# Redesigning a nanobody against a Bacillales aldolase

The target is the bifunctional 4-hydroxy-2-oxoglutarate aldolase/2-dehydro-3-deoxy-phosphogluconate aldolase from Bacillales.

Target sequence: MLSRKPTELLQALSERKIVAIIRGISADKGDAAAQALADGGIVFLEVTLNTDGALGMISRFRERYEGRLRIGAGTVLDLDDAREAAAAGAEYLISPNFDEEVLQFGLERGLDVWPGTMTPTEIVRAYKAGASAVKLFPMATLGVGYLKEIRAPLDRIPMVATGGVNLQNIRTVLDAGAAAVGLGSNLVDKKLIAEGKFEELRALAQSFTDEVEGVRRA

Starting nanobody, numbered sequentially along its chain: EVQLVESGGGLVQPGGSLRLSCAASGFTSSYWAEGWFRQAPGQEREFVAAIIQSGGATDYSDSAEGRFTISRDNAKNTVYLQMNSLKPEDTGVYFCARRVLDPNGRRARVWGQGTQVTVSS

Predicted complex (target, then binder):
Amino acid sequence: MLSRKPTELLQALSERKIVAIIRGISADKGDAAAQALADGGIVFLEVTLNTDGALGMISRFRERYEGRLRIGAGTVLDLDDAREAAAAGAEYLISPNFDEEVLQFGLERGLDVWPGTMTPTEIVRAYKAGASAVKLFPMATLGVGYLKEIRAPLDRIPMVATGGVNLQNIRTVLDAGAAAVGLGSNLVDKKLIAEGKFEELRALAQSFTDEVEGVRRA
Amino acid sequence: EVQLVESGGGLVQPGGSLRLSCAASGFTSSYWAEGWFRQAPGQEREFVAAIIQSGGATDYSDSAEGRFTISRDNAKNTVYLQMNSLKPEDTGVYFCARRVLDPNGRRARVWGQGTQVTVSS
Repeated sequence: MLSRKPTELLQALSERKIVAIIRGISADKGDAAAQALADGGIVFLEVTLNTDGALGMISRFRERYEGRLRIGAGTVLDLDDAREAAAAGAEYLISPNFDEEVLQFGLERGLDVWPGTMTPTEIVRAYKAGASAVKLFPMATLGVGYLKEIRAPLDRIPMVATGGVNLQNIRTVLDAGAAAVGLGSNLVDKKLIAEGKFEELRALAQSFTDEVEGVRRA
Repeated sequence: EVQLVESGGGLVQPGGSLRLSCAASGFTSSYWAEGWFRQAPGQEREFVAAIIQSGGATDYSDSAEGRFTISRDNAKNTVYLQMNSLKPEDTGVYFCARRVLDPNGRRARVWGQGTQVTVSS
């Protein structure tokens, strides 16, 4: 069987269940957004490299939130991206695709790498090449039924389900066997951030973390 | 108009040193990486060194580590490559590059014209 001992980072992610994805927000709002997400109970942040000021955010968050947040880079499409993300201090690398050079670079630097995959062949290849988990993407198109079916033969490969996850379906996705979920605009709400509504962002983040932990608030 | 202009190349004996400069103009303040690449005759362009954000973290190729130092002067909007202990295999055209987001949100690399470095006895 393909099973390996989980990395420390993946074990922590499997407990926290949520990767919050910062994509395309204004550079001057990044620090306040990260603080609001952290105050709402988020531990894993991914900053996509197509976000203005992404490398600076990664560096500041790594220094400012040491011991509180786990900071990764997203949309890491090639070796140049991987080098820049690692230099900025990213602890993990996430991509929409599986690029073997990115994976091997991350492993050599001691980083977790979670390549984007859709099919059993991609999933197995990425995991056998050393990925600690795979990103199952895009879930909005694939659906929970696809996740259930693919988990049956591949239940020992950790999968981070990404795309279209929201407050209404997050429990269903986790119950279907995802180790964790990636949450973009449904959590990291661009309108709230643009309008400076960071307490509302914090409350939204808390709603997601409460749902994952089974906490009910009146 | 965005531009990168390299200077400082030349002919040097093995073991010598050169300092390359790359002056940037016309860029927005939102860029996150600057770097040096080189191209030997008949070879593909290869990574040498990168520096991210204002005087921030650096990364080097295996062949450059320990011998080359990338740095940046924010006031002059100029990035430098100090090359020490030069070897004949360092010969090539050295290009400065900057990664930017274009108006459509795509990542793109802007290149300078290059400066020749020749290391020969």

Every structure and binding outcome here comes from computational prediction rather than measurement.

## Trial 1: W32I, R107H and R109Y

Think of W32I, R107H and R109Y together as a large downgrade to predicted binding. In the starting binder, W32 in CDR1 rests against target L49 and L55. In CDR3, R107 lies against target L49, hydrogen-bonds to the T75 backbone and forms a salt bridge with D81, while binder R109 pairs with target D80.

The variant cannot be placed reliably on the target, plausibly because it gives up positive charges facing these aspartates. The starting design remains the current lead.

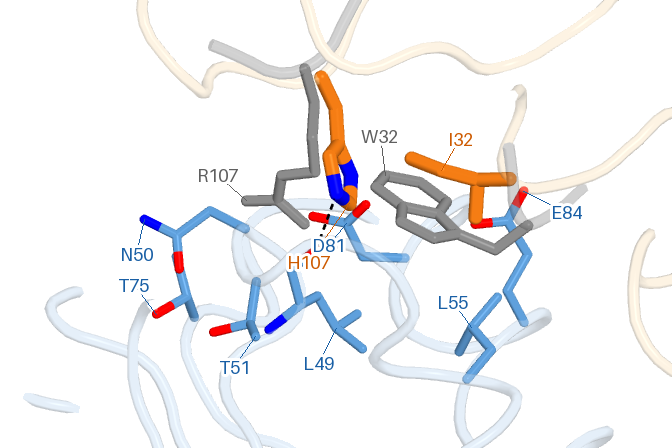
W32I and R107H near target L49, L55, T75 and D81, with old side chains gray, new ones orange and target residues blue. Here and below, any dashes link polar atoms that lie close in one sampled model; the description keeps to bonds found in a majority of the models.

## Trial 2: W32L and R109K

For W32L with R109K, the predicted change in binding is a large increase. Binder L32 only grazes target L55 and E84, while K109 keeps the salt bridge to target D80. In CDR3, R99 gains contact with that same aspartate.

Smaller side chains that preserve hydrophobicity and charge may let the loops settle better, although neither swap can be credited alone. The variant becomes the current lead.

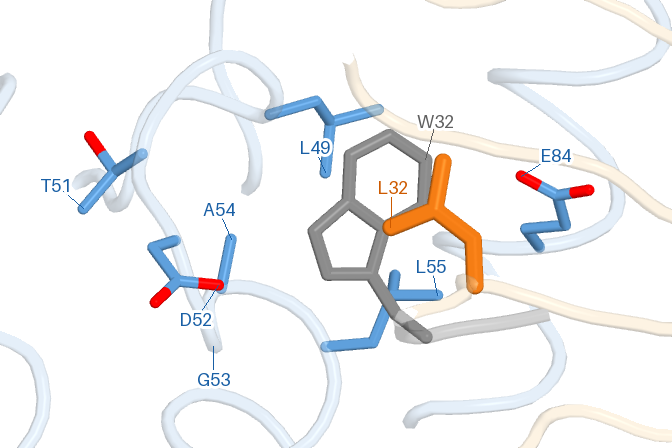
W32L beside target L49, L55 and E84.

## Trial 3: D59L and R107L

With D59L and R107L, the resulting binder is predicted to be far looser than the current lead. Binder D59 in CDR2 ordinarily forms a salt bridge with target R109, as binder R107 does with target D81. Leucine can supply neither interaction, which may explain why no dependable complex emerges. Both swaps are dropped.

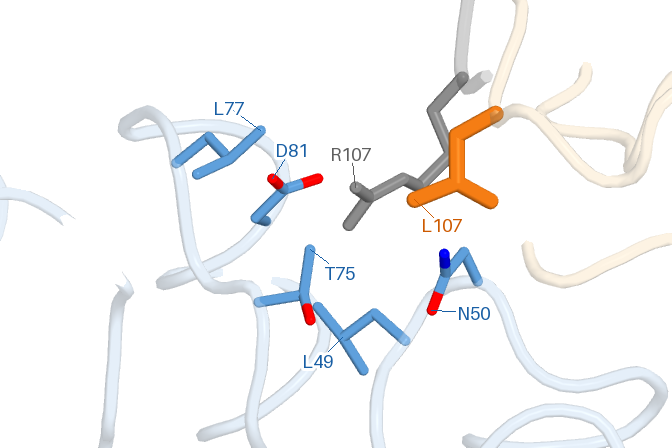
R107L near target L49, T75 and D81.

## Trial 4: A33S, I52V and N104G

For A33S, I52V and N104G, predicted affinity is compromised. S33 in CDR1 adds a hydrogen bond to target E84, but binder R99 stops resting against that glutamate. Shortening I52 in CDR2 preserves contact with target L55 and E84 while losing A87 and A88. Binder position 104 makes no lasting contact either way.

The lost packing may outweigh the new hydrogen bond. The current lead stays.

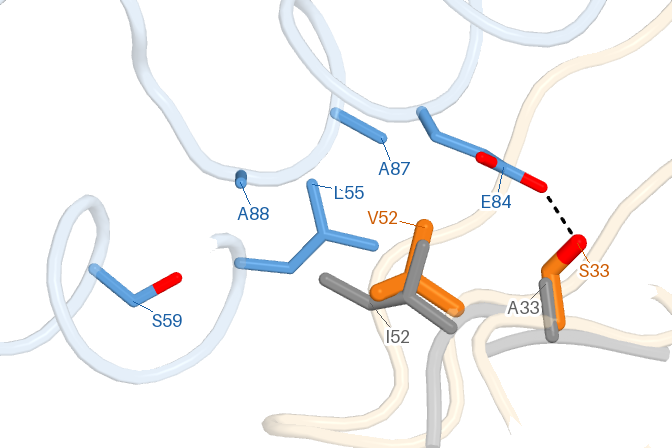
I52V and A33S near target L55, E84, A87 and A88.

## Trial 5: L101R and K109E

The L101R, K109E variant is predicted to bind far less avidly than the current lead. In the lead's CDR3, L101 lies against target loop residues N50 and D52, and K109 pairs with target D80. The variant has no trustworthy placement and is discarded. Glutamate would be expected to repel D80, though the longer, charged side chain at binder position 101 may also contribute.

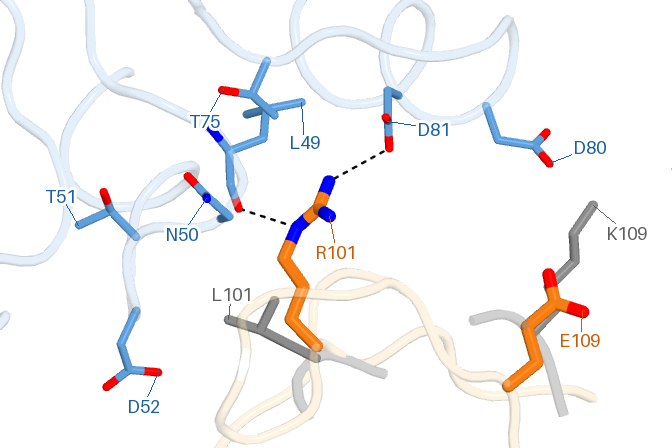
L101R and K109E near target N50, D52 and D80.

## Trial 6: S30Y, L101F and R107L

Think of S30Y, L101F and R107L as a steep downgrade to modelled binding. Aromatic rings replace binder S30, which skims target D52 from CDR1, and L101, which meets the same target loop. R107L again removes a partner for target D81. The complex is too uncertain to distinguish crowding from lost charge, and none of the swaps is kept.

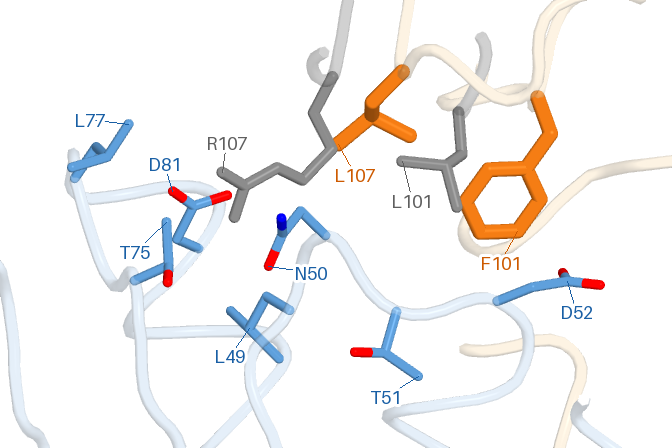
R107L and L101F, laid onto the earlier design's pose, near target N50, D52, T75 and D81.

## Trial 7: I52F and R99N

For I52F with R99N, the computed change in binding is a large decrease. Binder I52 fits among target L55, E84, A87 and A88, where a phenyl ring may be too bulky. Binder R99 forms salt bridges with target D81 and E84, which short, neutral asparagine cannot reproduce. Either swap could account for the lack of a reliable binding orientation. The current lead stands.

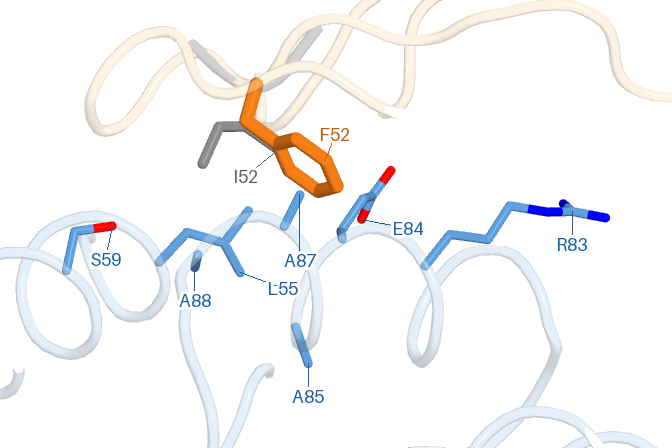
I52F, overlaid on the earlier design's pose, among target L55, E84, A87 and A88.

## Trial 8: D59T and R99Y

With D59T and R99Y, the binder is expected to hold the target much more loosely than the current lead does. Threonine removes the negative charge facing target R109, and tyrosine removes a positive charge facing target D81 and E84. No convincing complex results, suggesting that polarity cannot replace charge at one or both sites. Neither swap is retained.

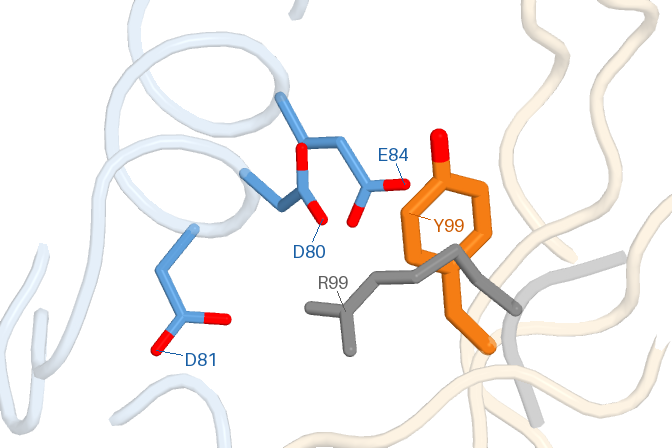
R99Y beside target D80, D81 and E84.

## Trial 9: L32W and A108Q

For L32W with A108Q, predicted affinity is severely compromised. The restored tryptophan lies against target L49 and L55 and even hydrogen-bonds to E84, while binder position 108 in CDR3 has no persistent contact before or after.

These contacts do not explain the loss. Together with trial 2, the result hints that leucine suits binder position 32 better, although both trials include another swap. The current lead is unchanged.

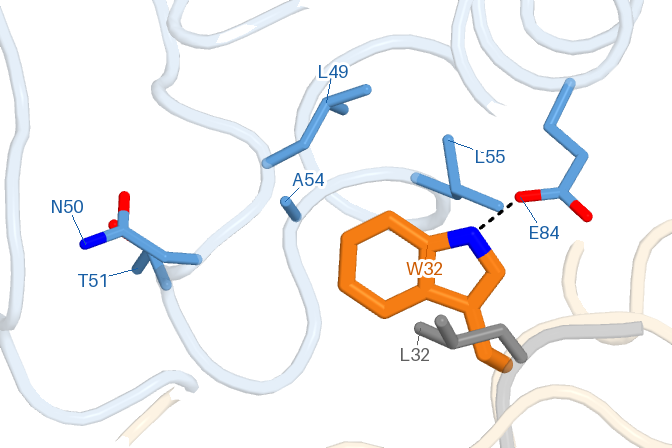
L32W near target L49, L55 and E84.

## Trial 10: A33S and G55N

The A33S, G55N variant is predicted to bind more avidly than the current lead. Serine keeps alanine's contact with target E84 and adds a hydrogen bond to it. In CDR2, N55 hydrogen-bonds to target S59, where glycine had no stable contact.

As in trial 4, binder R99 loses its packing against target E84, but here binder I52 is intact. The small polar additions appear to suit their neighbours, and both enter the current lead.

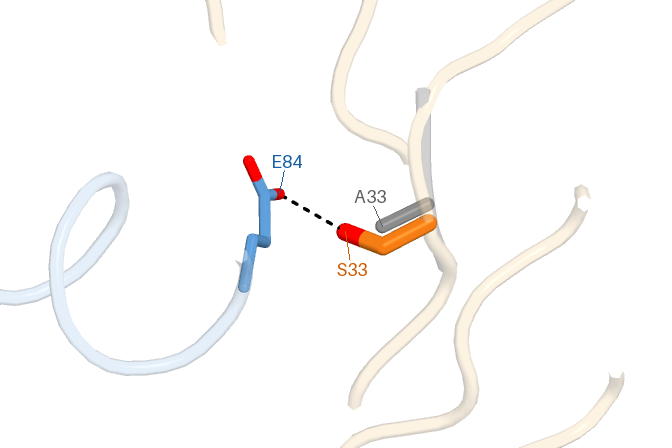
A33S beside target E84.

## Trial 11: G105R and K109R

Think of G105R with K109R as a major downgrade to predicted binding. G105 in CDR3 just brushes target N50, and binder K109 pairs with target D80. Although the swaps add positive charge near an acidic surface, the variant's position on the target is unresolved. Extra bulk or the loss of glycine's flexibility may be responsible. Both swaps are set aside.

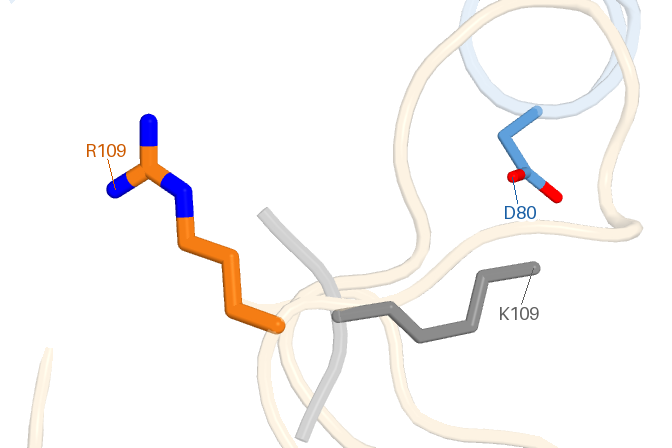
K109R, superimposed on the earlier design's pose, beside target D80.

## Trial 12: I52H and R107V

For I52H with R107V, the modelled change in binding is a sharp decrease. Histidine brings a polar ring to the patch around target L55 and A87. Valine cannot reproduce arginine's bonds to target D81 and the T75 backbone. Without a dependable complex, both explanations remain inferences. The current lead stays.

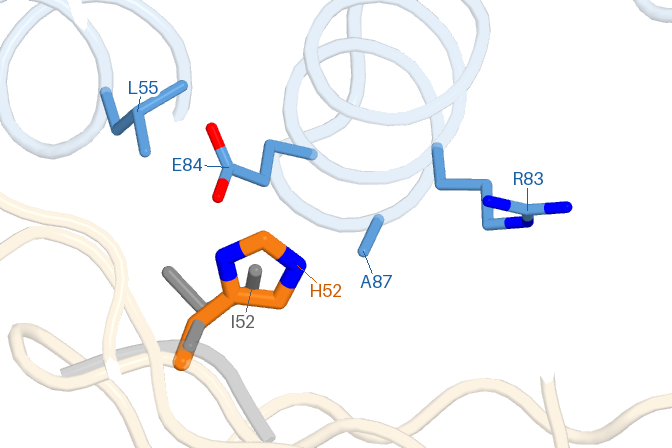
I52H, laid onto the earlier design's pose, near target L55, E84 and A87.

## Trial 13: S54A, A57G and R106S

With S54A, A57G and R106S, the resulting binder is predicted to be tighter than the current lead. In CDR2, A54 settles against hydrophobic target L55, which serine only grazed, while G57 retains just a light touch on target A87. Position 106 in CDR3 has no regular partner in either form.

Nearby, binder D59 gains contact with target R83 and F105, and framework Y60 gains a backbone hydrogen bond to target R109. CDR2 may be seating more closely, though no swap is isolated. All three are carried forward.

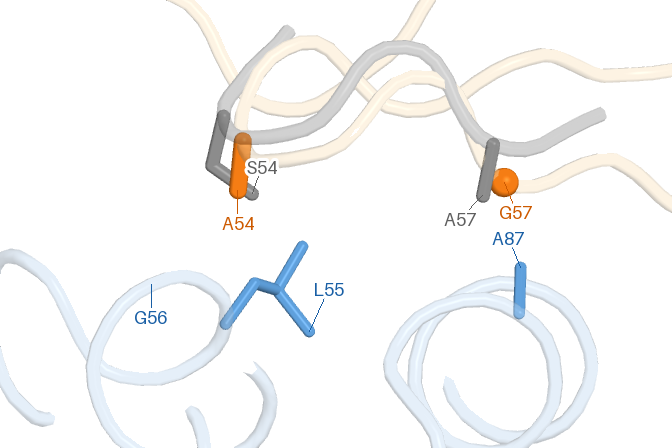
S54A and A57G near target L55, G56 and A87.

## Trial 14: I52V, G105S and R107L

For I52V, G105S and R107L, computed affinity is heavily compromised. Binder L107 scarcely reaches target D81, losing the salt bridge along with the contacts to target T75 and L49. Binder V52 trades target A88 for L55, and S105 brushes target N50 as glycine did.

Elsewhere, binder A54 leaves target L55, binder N55 shifts its hydrogen bond from target S59 to the A87 backbone, and binder R99 regains packing against target E84. Losing the arginine is the likeliest cause of the decline, and the variant is dropped.

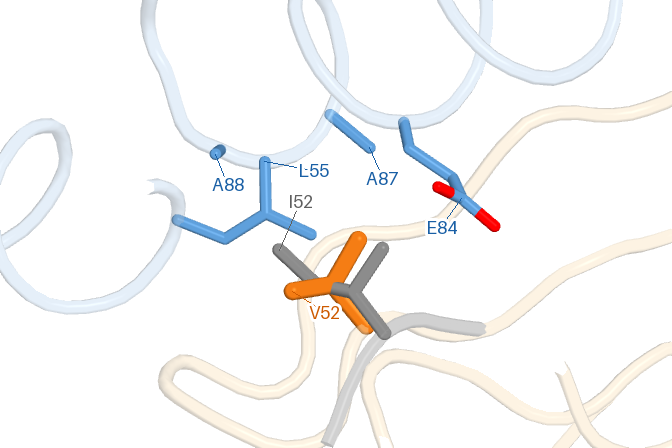
I52V among target L55, E84, A87 and A88.

## Trial 15: Y31I and I52V

The Y31I, I52V variant is expected to bind about as well as the current lead, which is retained. Position 31 in CDR1 has no sustained contact with either side chain. Binder V52 again exchanges target A88 for L55, and binder N55 gains a hydrogen bond to the target A87 backbone.

Valine seems tolerable here, where it keeps the A87 contact lost in trial 4. This points to the other swaps as the source of trial 14's decline.

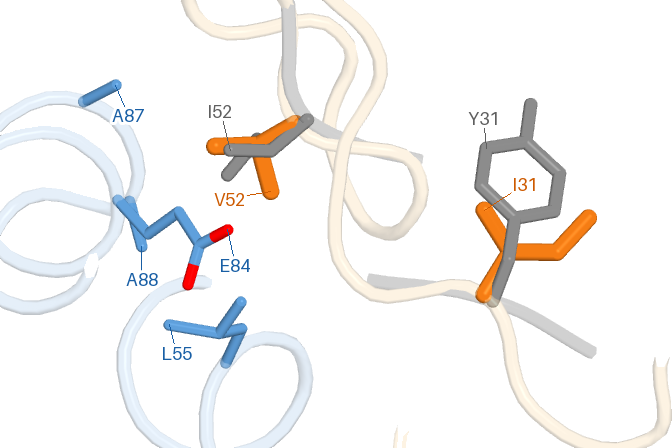
I52V and Y31I with target L55, E84, A87 and A88.

## Trial 16: Y31I, I52V and A108L

Think of Y31I, I52V and A108L as neutral for predicted binding. The only addition to the previous variant is A108L, which makes no steady contact and appears to matter little. Binder V52 now touches only target L55 and E84, while binder N55 again bonds to the target A87 backbone. Direct packing between binder position 52 and target A87 therefore seems dispensable in this setting. The current lead stands.

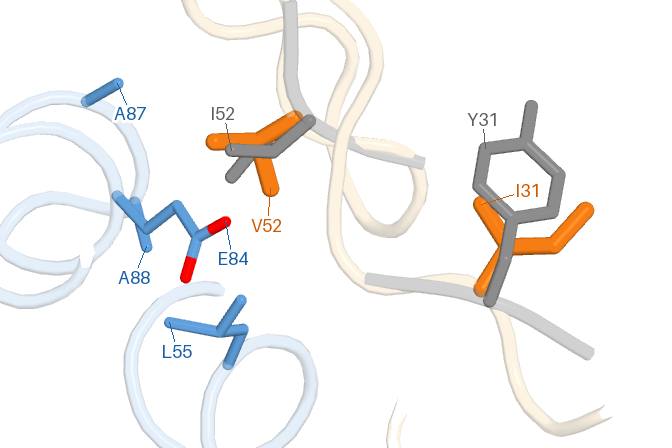
I52V and Y31I shown with target L55, E84, A87 and A88.

## Trial 17: D102T and N104G

For D102T with N104G, the predicted change in binding is essentially none. Neither CDR3 position engages the target consistently before or after, although binder R99 regains packing against target E84. The swaps are not adopted.

Each swap from trial 4 has now appeared in a neutral or improved variant, so that earlier loss probably depends on the combination or the surrounding sequence.

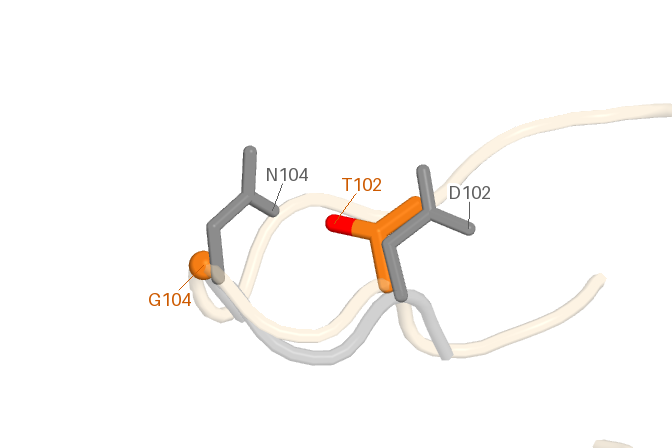
D102T and N104G, with no target residue close enough to be drawn.

## Trial 18: R99H and R107D

With R99H and R107D, the binder is modelled as far looser than the current lead. Both arginines form salt bridges with target D81, and binder R99 also pairs with target E84. Mostly neutral histidine and negative aspartate probably turn attraction into repulsion, and no reliable arrangement is found. The swaps are rejected.

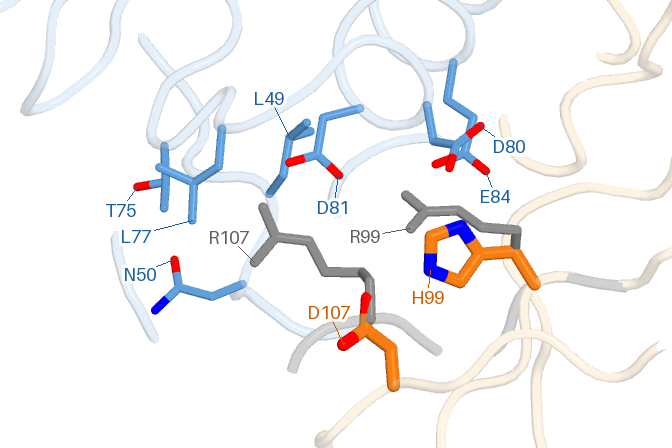
R107D and R99H, overlaid on the earlier design's pose, near target T75, D80, D81 and E84.

## The final design and what the target wants

The best design overall comes from trial 13 and carries W32L, A33S, S54A, G55N, A57G, R106S and R109K.

Final sequence: EVQLVESGGGLVQPGGSLRLSCAASGFTSSYLSEGWFRQAPGQEREFVAAIIQANGGTDYSDSAEGRFTISRDNAKNTVYLQMNSLKPEDTGVYFCARRVLDPNGSRAKVWGQGTQVTVSS

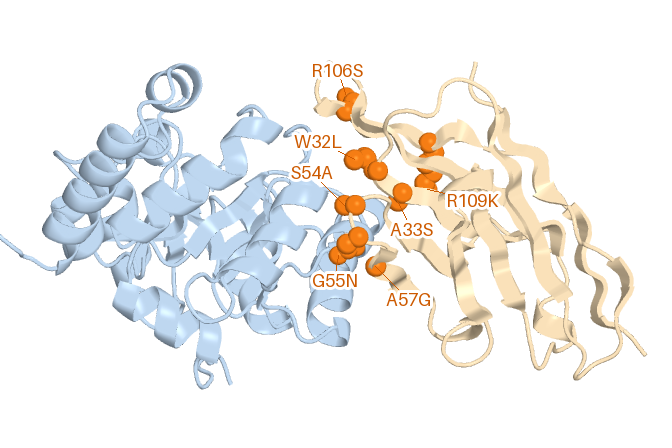
The whole final complex, with the target pale blue, the binder pale orange and side chains that differ from the start as orange spheres.

Above all, the predictions favor positive CDR3 side chains facing the target's acidic helix: binder R99, R107 and K109 against target D80, D81 and E84. Every variant that replaces R99 or R107 fares far worse, though always alongside other swaps. The same holds for binder D59, which supplies a negative partner for target R109.

Around these charges, the predictions favor modest aliphatic side chains, with binder L32 and A54 against target L55, binder I52 beside target A87 and A88, and binder L101 against target D52. Framework F47 rests against target R83, but is never varied. Small polar residues at binder positions 33 and 55 offer hydrogen bonds to target E84 and S59. Binder positions 31, 102 and 104 appear more permissive.

The changes to avoid are neutralizing or reversing the paired charges and, more tentatively, adding bulk at binder positions 32, 52, 101 or 105. As the tryptophan variant in trial 9 shows, more contact need not mean better predicted binding.